Mutating a minibinder against a Bacteroidaceae protein

The target is the large polyvalent protein-associated domain-containing protein from Bacteroidaceae, or possibly one domain of it.

Target sequence: MEKILRLQRLGRNYWGNIAYEDKESEKIYFDIEDGHSDNPQLYTSSPSDDIDGEPNFPITTKYEIVNPITKEEKLQEKFRHEYMMLSRLKEDCIGYLTDGDWRYHQVSRIWANDEREHIDEMRRLWNMLPVKPEWLTMEQINEYAARMISTSHTPSPFYTAEI

Starting binder sequence: MSLSTIFKILYRLKKMLKMDPEDIDMKELNKLFDEVKDVIKYFENSDSKYIKYLVNEAKDFSYALEEEYDRIR

This is the structural model for those sequences.
Amino acid sequence: MEKILRLQRLGRNYWGNIAYEDKESEKIYFDIEDGHSDNPQLYTSSPSDDIDGEPNFPITTKYEIVNPITKEEKLQEKFRHEYMMLSRLKEDCIGYLTDGDWRYHQVSRIWANDEREHIDEMRRLWNMLPVKPEWLTMEQINEYAARMISTSHTPSPFYTAEI
Amino acid sequence: MSLSTIFKILYRLKKMLKMDPEDIDMKELNKLFDEVKDVIKYFENSDSKYIKYLVNEAKDFSYALEEEYDRIR
């Protein structure tokens, strides 16, 4: 019987390659095809135990992935940049609300330099995601909106923006 | 180099900027500045609004951290 590596998928590393581990040897292997292939050519590095290693050495050893990516995970991977951007915009809300004076020196800017546009972009990203993140609910976005956009967001009937 | 790299760099910049300046390891700070320069250079010519936003934040965080570094000297 031919020996087959049994690999645990770890996720993307610093370089954006998908890392896999052989638990028995603790050796790390890389997919440099961005997860587009179900049967990628895998690579290793020197040292071979570094998850952030460079994929310099193609392998010929046969392998089996013990935790293959699910349909849901594949769909999430398709939107990984949108998840990351939404996470960044959330962090910008936290920065906006937490550090008043530091805020205007701080580069935690808000999208379009406008509180309303920032929240609208967060809602747009959140609504487009196929699986909603556990770390951010629409209720939380609305709470950020209420705190970042003053209670006068709905113009007072005494306001005339035109004067 | 990947887009996830710039998100990791932004996280590290913000984290270090919030640290007490006395606790900052200058060797790690200089290493971070070098990584930031590489990331900014790699993405500098992107037409993506998101990448431009993230690159601009990385530049501003790096500048703010550099000012903190100069202040403690």

Structures and outcomes alike are computed, not measured, with each effect judged by comparing predicted interfaces.

The first variant is S4T, in the binder's first helix, where Ser4 rests against the target's Met84. It outperforms the starting design in silico and becomes the parent, the design on which further mutations are made. Thr4 only grazes target Asn13, Arg80 and His81. Elsewhere, binder Ile9 gains contact with target Tyr14, and binder Phe61 leaves target Ser108. The added methyl group may adjust how the helix sits, but the contacts offer no clear explanation.

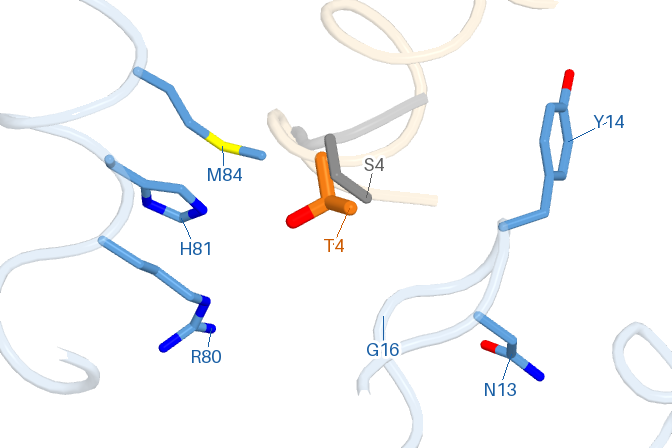
S4T beside target Asn13, Arg80, His81 and Met84, with the old side chain in gray, the new one in orange and target residues in blue. Here and below, any dashes link polar atoms that lie close in one sampled model; the discussion ignores those that don't recur across predictions.

D60N+F61R changes two neighbors in the binder's third helix. Both touch target Val107, and Asp60 also forms a salt bridge with target Arg109. By the model, this variant is far less likely to bind, and the parent stays. It cannot be placed reliably on the target, so there are no new contacts to read. Removing an acid and adding a base near Arg109 could turn attraction into repulsion, though losing the phenyl ring may matter too.

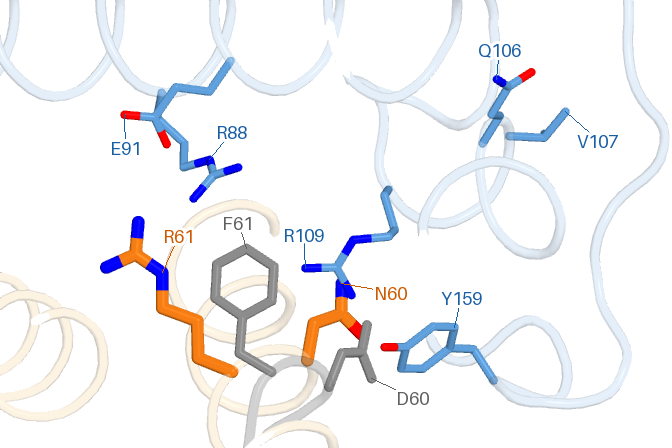
D60N+F61R, with target residues including Arg88, Glu91, Val107 and Arg109.

Y53H replaces a third-helix tyrosine that lies among target Met85, Leu89, Asp92, Arg109, Ile110 and Trp111, hydrogen bonding to Asp92 and the backbone of Arg109. The mutation is predicted to diminish binding sharply and is not kept. No dependable binding geometry emerges. Histidine is smaller and more polar than tyrosine, and is probably a poor filler for this largely hydrophobic pocket.

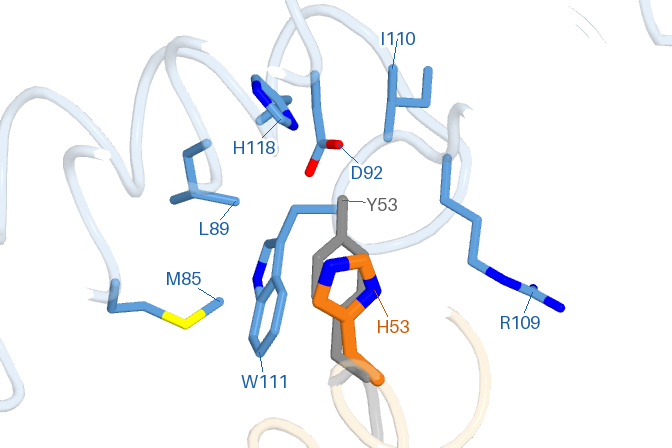
Y53H laid onto the parent's pose, among target Met85, Leu89, Asp92, Arg109, Ile110 and Trp111.

K8M+K14D removes two lysines from the first helix. Binder Lys8 hydrogen bonds to the backbone of target Arg12 and Asn13 and leans on target Tyr14. Binder Lys14 pairs with target Glu91 but also sits near the positive charge of target Arg88. The variant outperforms the parent in silico by a wide margin, and both mutations are carried forward.

Met8 has no consistent partner in this structure. Asp14 forms a salt bridge with target Arg88 and both touches and hydrogen bonds to target Tyr104. It lies near the like charge of Glu91, but binder Lys18 now bridges to that glutamate. The likely gain is that both target charges have an opposite partner, although the share due to K8M cannot be separated out.

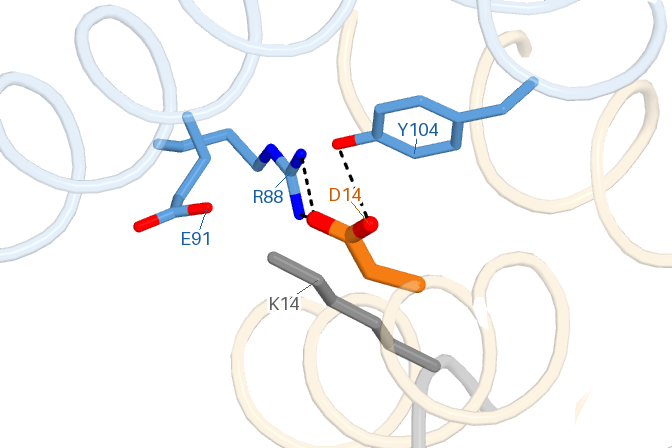
K14D with target Arg88, Glu91 and Tyr104.

L3H alters a leucine near the start of the first helix that touches target His81. Predicted binding is essentially unchanged, and the parent is retained. His3 lies against the same histidine, while binder Thr5 loses its packing and backbone hydrogen bond with target Tyr14. Position 3 seems to accept a polar ring, and the Thr5 contacts appear dispensable.

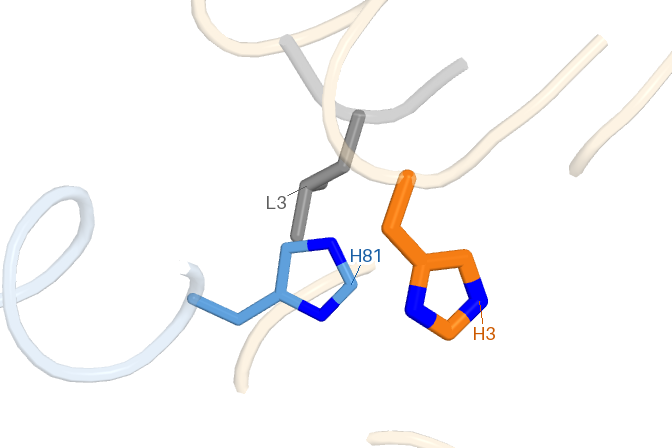
L3H next to target His81.

L3F+D14G changes that leucine again, along with the binder aspartate that engages target Arg88 and Tyr104. Together the mutations are expected to hurt, and neither is kept. Phe3 reaches target Met84 as well as His81, but Gly14 makes no lasting contact. The binder shifts: its Lys18 leaves target Glu91 and Tyr104, and its Leu17 backbone loses a hydrogen bond to target Arg103. Glycine is the likelier cause, since it removes the salt bridge and tends to destabilize helices, but the larger ring at position 3 could contribute.

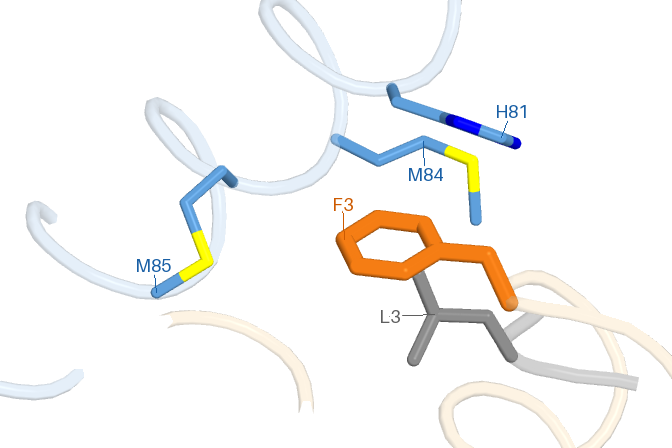
L3F with target His81, Met84 and Met85.

Y53H comes up again, now in the parent carrying Met8 and Asp14. Binder Tyr53 still occupies the pocket around target Leu89 and Trp111, bonded to Asp92 and the Arg109 backbone. The variant underperforms badly in silico and is dropped. This time there is a structure to interpret: His53 touches target Met85 and Trp111, but loses Leu89, Arg109, Ile110 and both hydrogen bonds. A new contact between binder Asp60 and target Val107 evidently does not make up for what looks like an underfilled pocket.

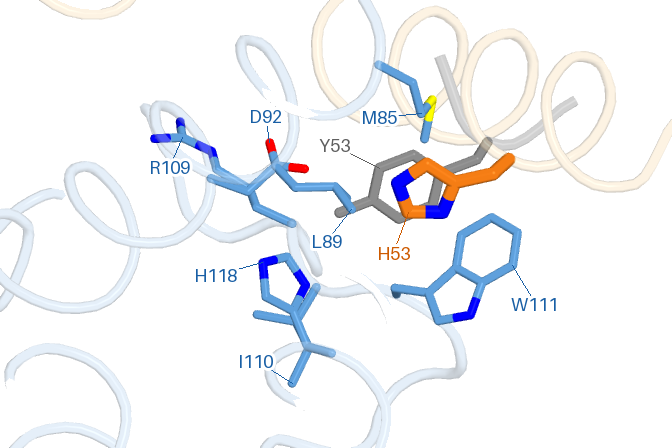
Y53H with target Met85, Leu89, Asp92, Arg109, Ile110 and Trp111.

Y50L+L54I changes two more third-helix residues. Tyr50 lies against target Met85, Trp111, Glu121 and Leu125 and hydrogen bonds to Glu121 and Arg124, while Leu54 covers target Met85 and Arg88. The pair is predicted to diminish binding greatly, so the parent stands. Leu50 retains only Met85, and Ile54 has no stable hold on the target. Binder Thr4 gains a hydrogen bond to target His81, but Thr5 and Asp14 lose theirs. Leucine probably lacks the reach of the aromatic ring, and beta-branched isoleucine may hold its bulk too close to the backbone. Either could account for the loss.

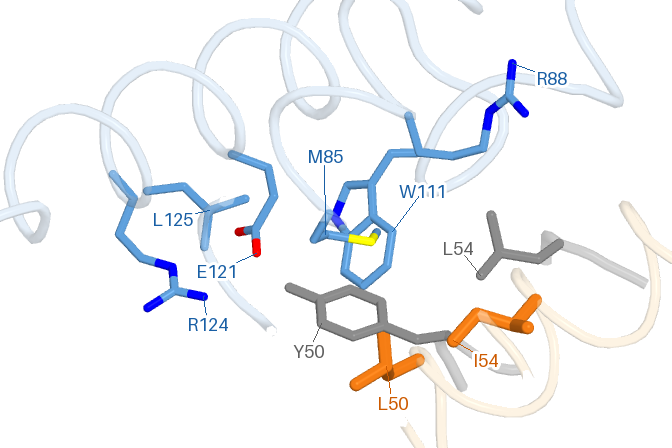
Y50L+L54I with target Met85, Arg88, Trp111, Glu121, Arg124 and Leu125.

In P21L+L54D, the binder gives up a loop proline that just brushes target Arg103, and the leucine over target Met85 and Arg88. The result is much less likely to bind, by the model, and is set aside. The prediction finds no convincing arrangement of the two chains. An aspartate might seem a good partner for Arg88, but here it would put a charge against Met85 and remove nonpolar packing. Losing the proline could also alter the loop.

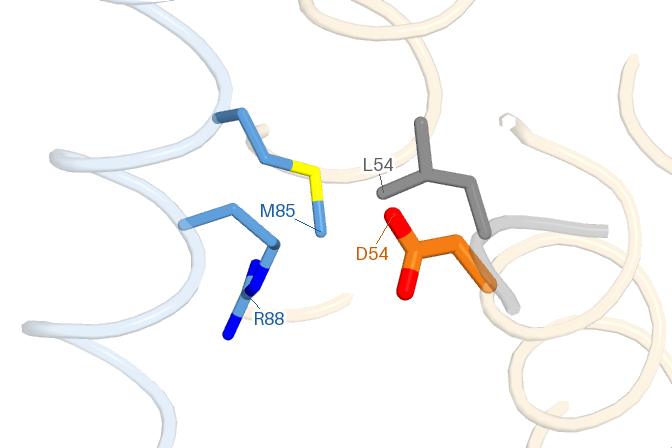
L54D laid onto the parent's pose, beside target Met85 and Arg88.

Y53F removes only the hydroxyl through which binder Tyr53 bonds to target Asp92 and the Arg109 backbone. In silico it performs on a par with the parent, which keeps its tyrosine. Phe53 loses both bonds but still contacts target Met85, Leu89, Arg109, Ile110 and Trp111. Set beside Y53H, this suggests that the pocket depends mainly on a large hydrophobic ring, with the hydrogen bonds adding little.

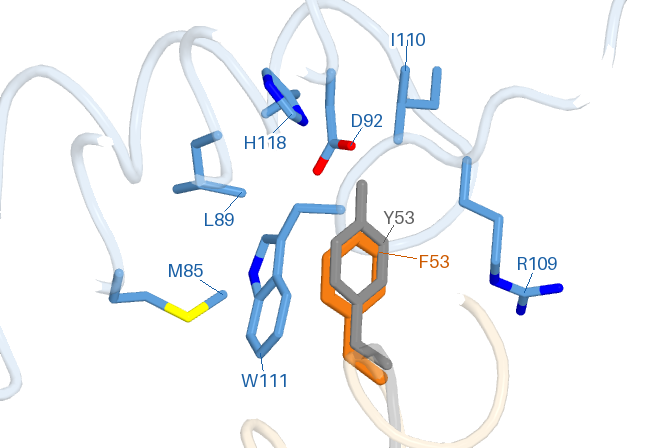
Y53F among target Met85, Leu89, Asp92, Arg109, Ile110 and Trp111.

L29Y falls in the binder's second helix, at a leucine with no persistent target contact. It is expected neither to help nor to hurt, and is not adopted. Tyr29 does not engage the target either. The hydrogen bond from binder Asp14 to target Tyr104 and the salt bridge from binder Lys18 to target Glu91 both disappear, which suggests that neither is essential.

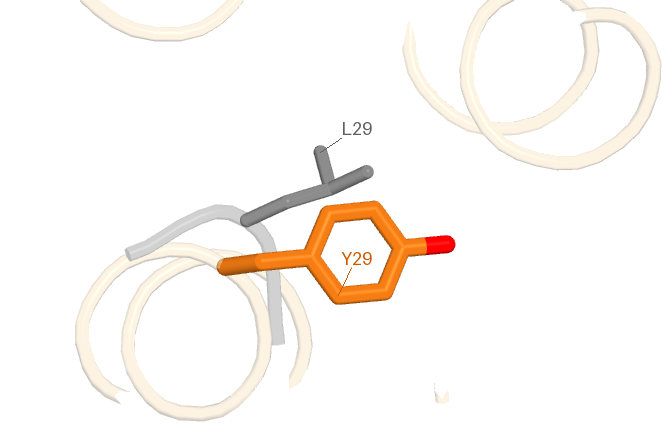
L29Y, with no target residue close enough to be drawn.

D14E+L54Q lengthens the binder acid facing target Arg88 and Tyr104, and puts an amide in place of the leucine on target Met85 and Arg88. This combination is expected to hurt severely, and the parent is unchanged. The modelled complex is too uncertain to inspect. A polar residue at position 54 may disrupt the packing, as proposed for L54D, but glutamate could also be too long to pair well with Arg88.

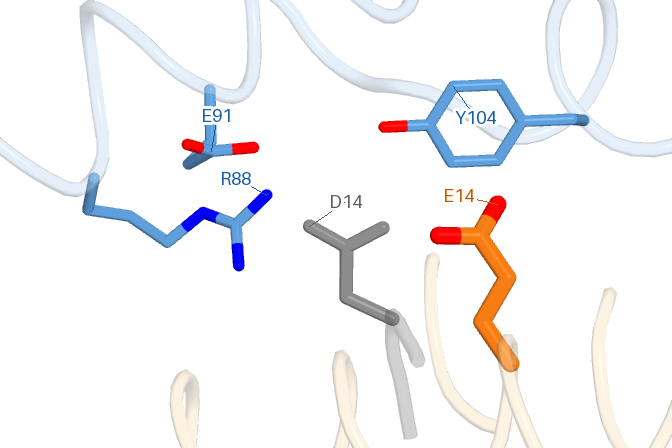
D14E laid onto the parent's pose, with target Arg88, Glu91 and Tyr104.

F7Y+Y53M alters two binder aromatics. Phe7, in the first helix, sits on target Met84, Met85 and Arg88, and Tyr53 fills the neighboring pocket. The variant falls far short of the parent in silico and is discarded. It has no trustworthy position on the target. Flexible methionine may be a poor substitute for the flat ring at 53, and a hydroxyl at 7 may be costly to bury against the target's methionines, but the two effects cannot be told apart.

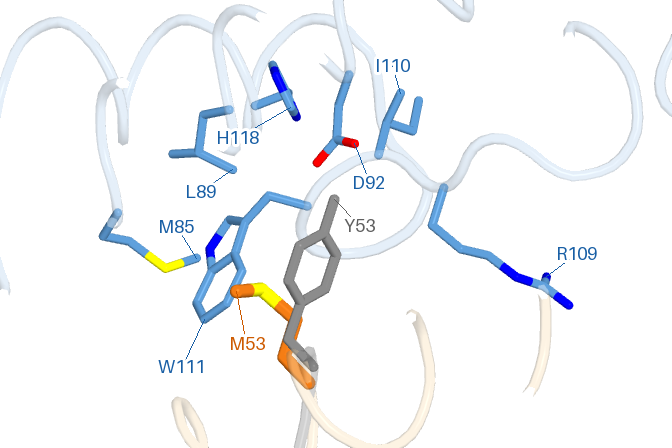
Y53M laid onto the parent's pose, among target Met85, Leu89, Asp92, Arg109, Ile110 and Trp111.

M1I+D14S changes the binder's first residue, which skims target Tyr14 and Trp15, and the aspartate paired with target Arg88. By the model, binding becomes far less likely, and the mutations are left behind. Neither Ile1 nor Ser14 holds a contact. The binder moves, parting its Thr5 from target Tyr14 and its Leu10 from target Arg88. Both variants with an uncharged residue at binder position 14 thus shift, hinting that the salt bridge sets the helix in place, though each carries a second mutation.

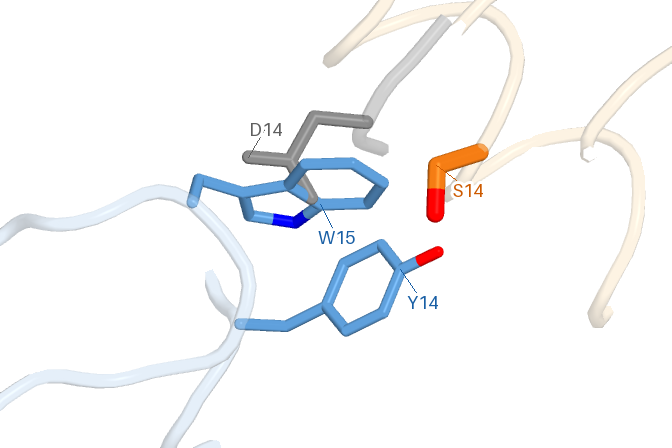
D14S, with the parent laid onto the new pose and target Tyr14 and Trp15 drawn.

F7M+Y50W replaces the phenylalanine on target Met84, Met85 and Arg88, and the tyrosine that reaches from target Met85 to Glu121 and Arg124. The variant is about as likely to bind as the parent, by the model, and does not replace it. Met7 keeps the same partners. Trp50 contacts target His81, Glu82, Met85, Trp111 and Leu125 and still hydrogen bonds to Glu121, though no longer to Arg124. Both substitutions seem to preserve the useful chemistry, unless a gain at one hides a loss at the other.

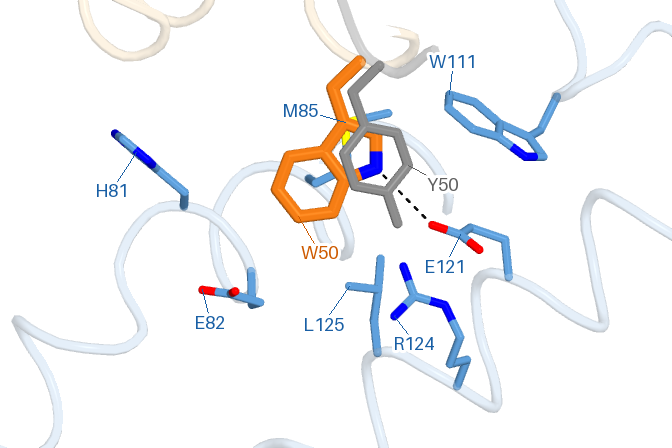
Y50W with target His81, Glu82, Met85, Trp111, Glu121, Arg124 and Leu125.

L10T+R12H lies in the first helix, where Leu10 touches target Arg88 and binder Arg12 has no regular partner on the target. The pair is predicted to boost binding, and both mutations are kept. Thr10 stays against Arg88, while His12 rests on target Tyr14 and hydrogen bonds to its backbone, contacts that binder Thr5 gives up. Target Asp34 gains packing from binder Ser2 and hydrogen bonds from binder Thr4, and binder Asp14 loses its bond to target Tyr104. The helix may be better anchored as a result, though neither mutation can be credited alone.

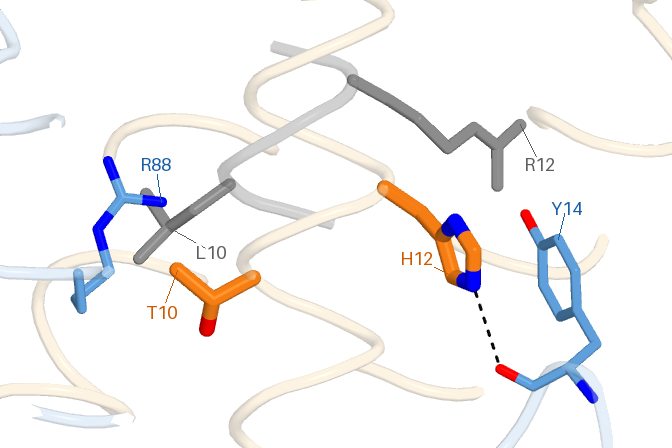
L10T+R12H with target Tyr14 and Arg88.

The best design of the run therefore carries S4T+K8M+L10T+R12H+K14D. It is far more likely to bind than the starting design, by the model, and its interface is predicted with confidence.

Final binder sequence: MSLTTIFMITYHLDKMLKMDPEDIDMKELNKLFDEVKDVIKYFENSDSKYIKYLVNEAKDFSYALEEEYDRIR

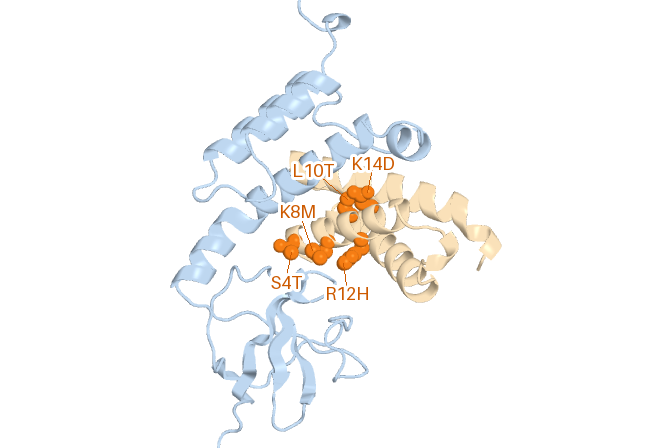
The whole final complex, with the target in pale blue, the binder in pale orange and the side chains that differ from the start as orange spheres.

The predictions favor a binder that covers the target's hydrophobic surface around Met84, Met85, Leu89 and Trp111. Binder position 53 gives the clearest evidence, accepting tyrosine or phenylalanine but not histidine. Paired mutations suggest a large aromatic that can bond to target Glu121 at position 50, either tyrosine or tryptophan, along with leucine at 54 and a nonpolar phenylalanine or methionine at 7.

Around that core, the favored design matches the target's charges: binder Asp14 and Glu57 pair with target Arg88, binder Asp60 with target Arg109, binder Glu68 with target Arg103, and binder Lys18 with target Glu91. Of these binder positions, only 14 and 60 are varied, and never alone. Along the first helix, the predictions prefer threonine to serine at 4 and favor Thr10 together with His12, which engages target Tyr14. Binder Met8 ends up against target Trp15 and Met84, while positions 3 and 29 show some tolerance.

The changes to avoid, by the model, begin with a small polar ring at 53. With less certainty, because they come in pairs, they also include a shorter aliphatic residue at 50, a polar or beta-branched residue at 54, replacing Asp14, and making positions 60 and 61 more positive beside the target's Arg109.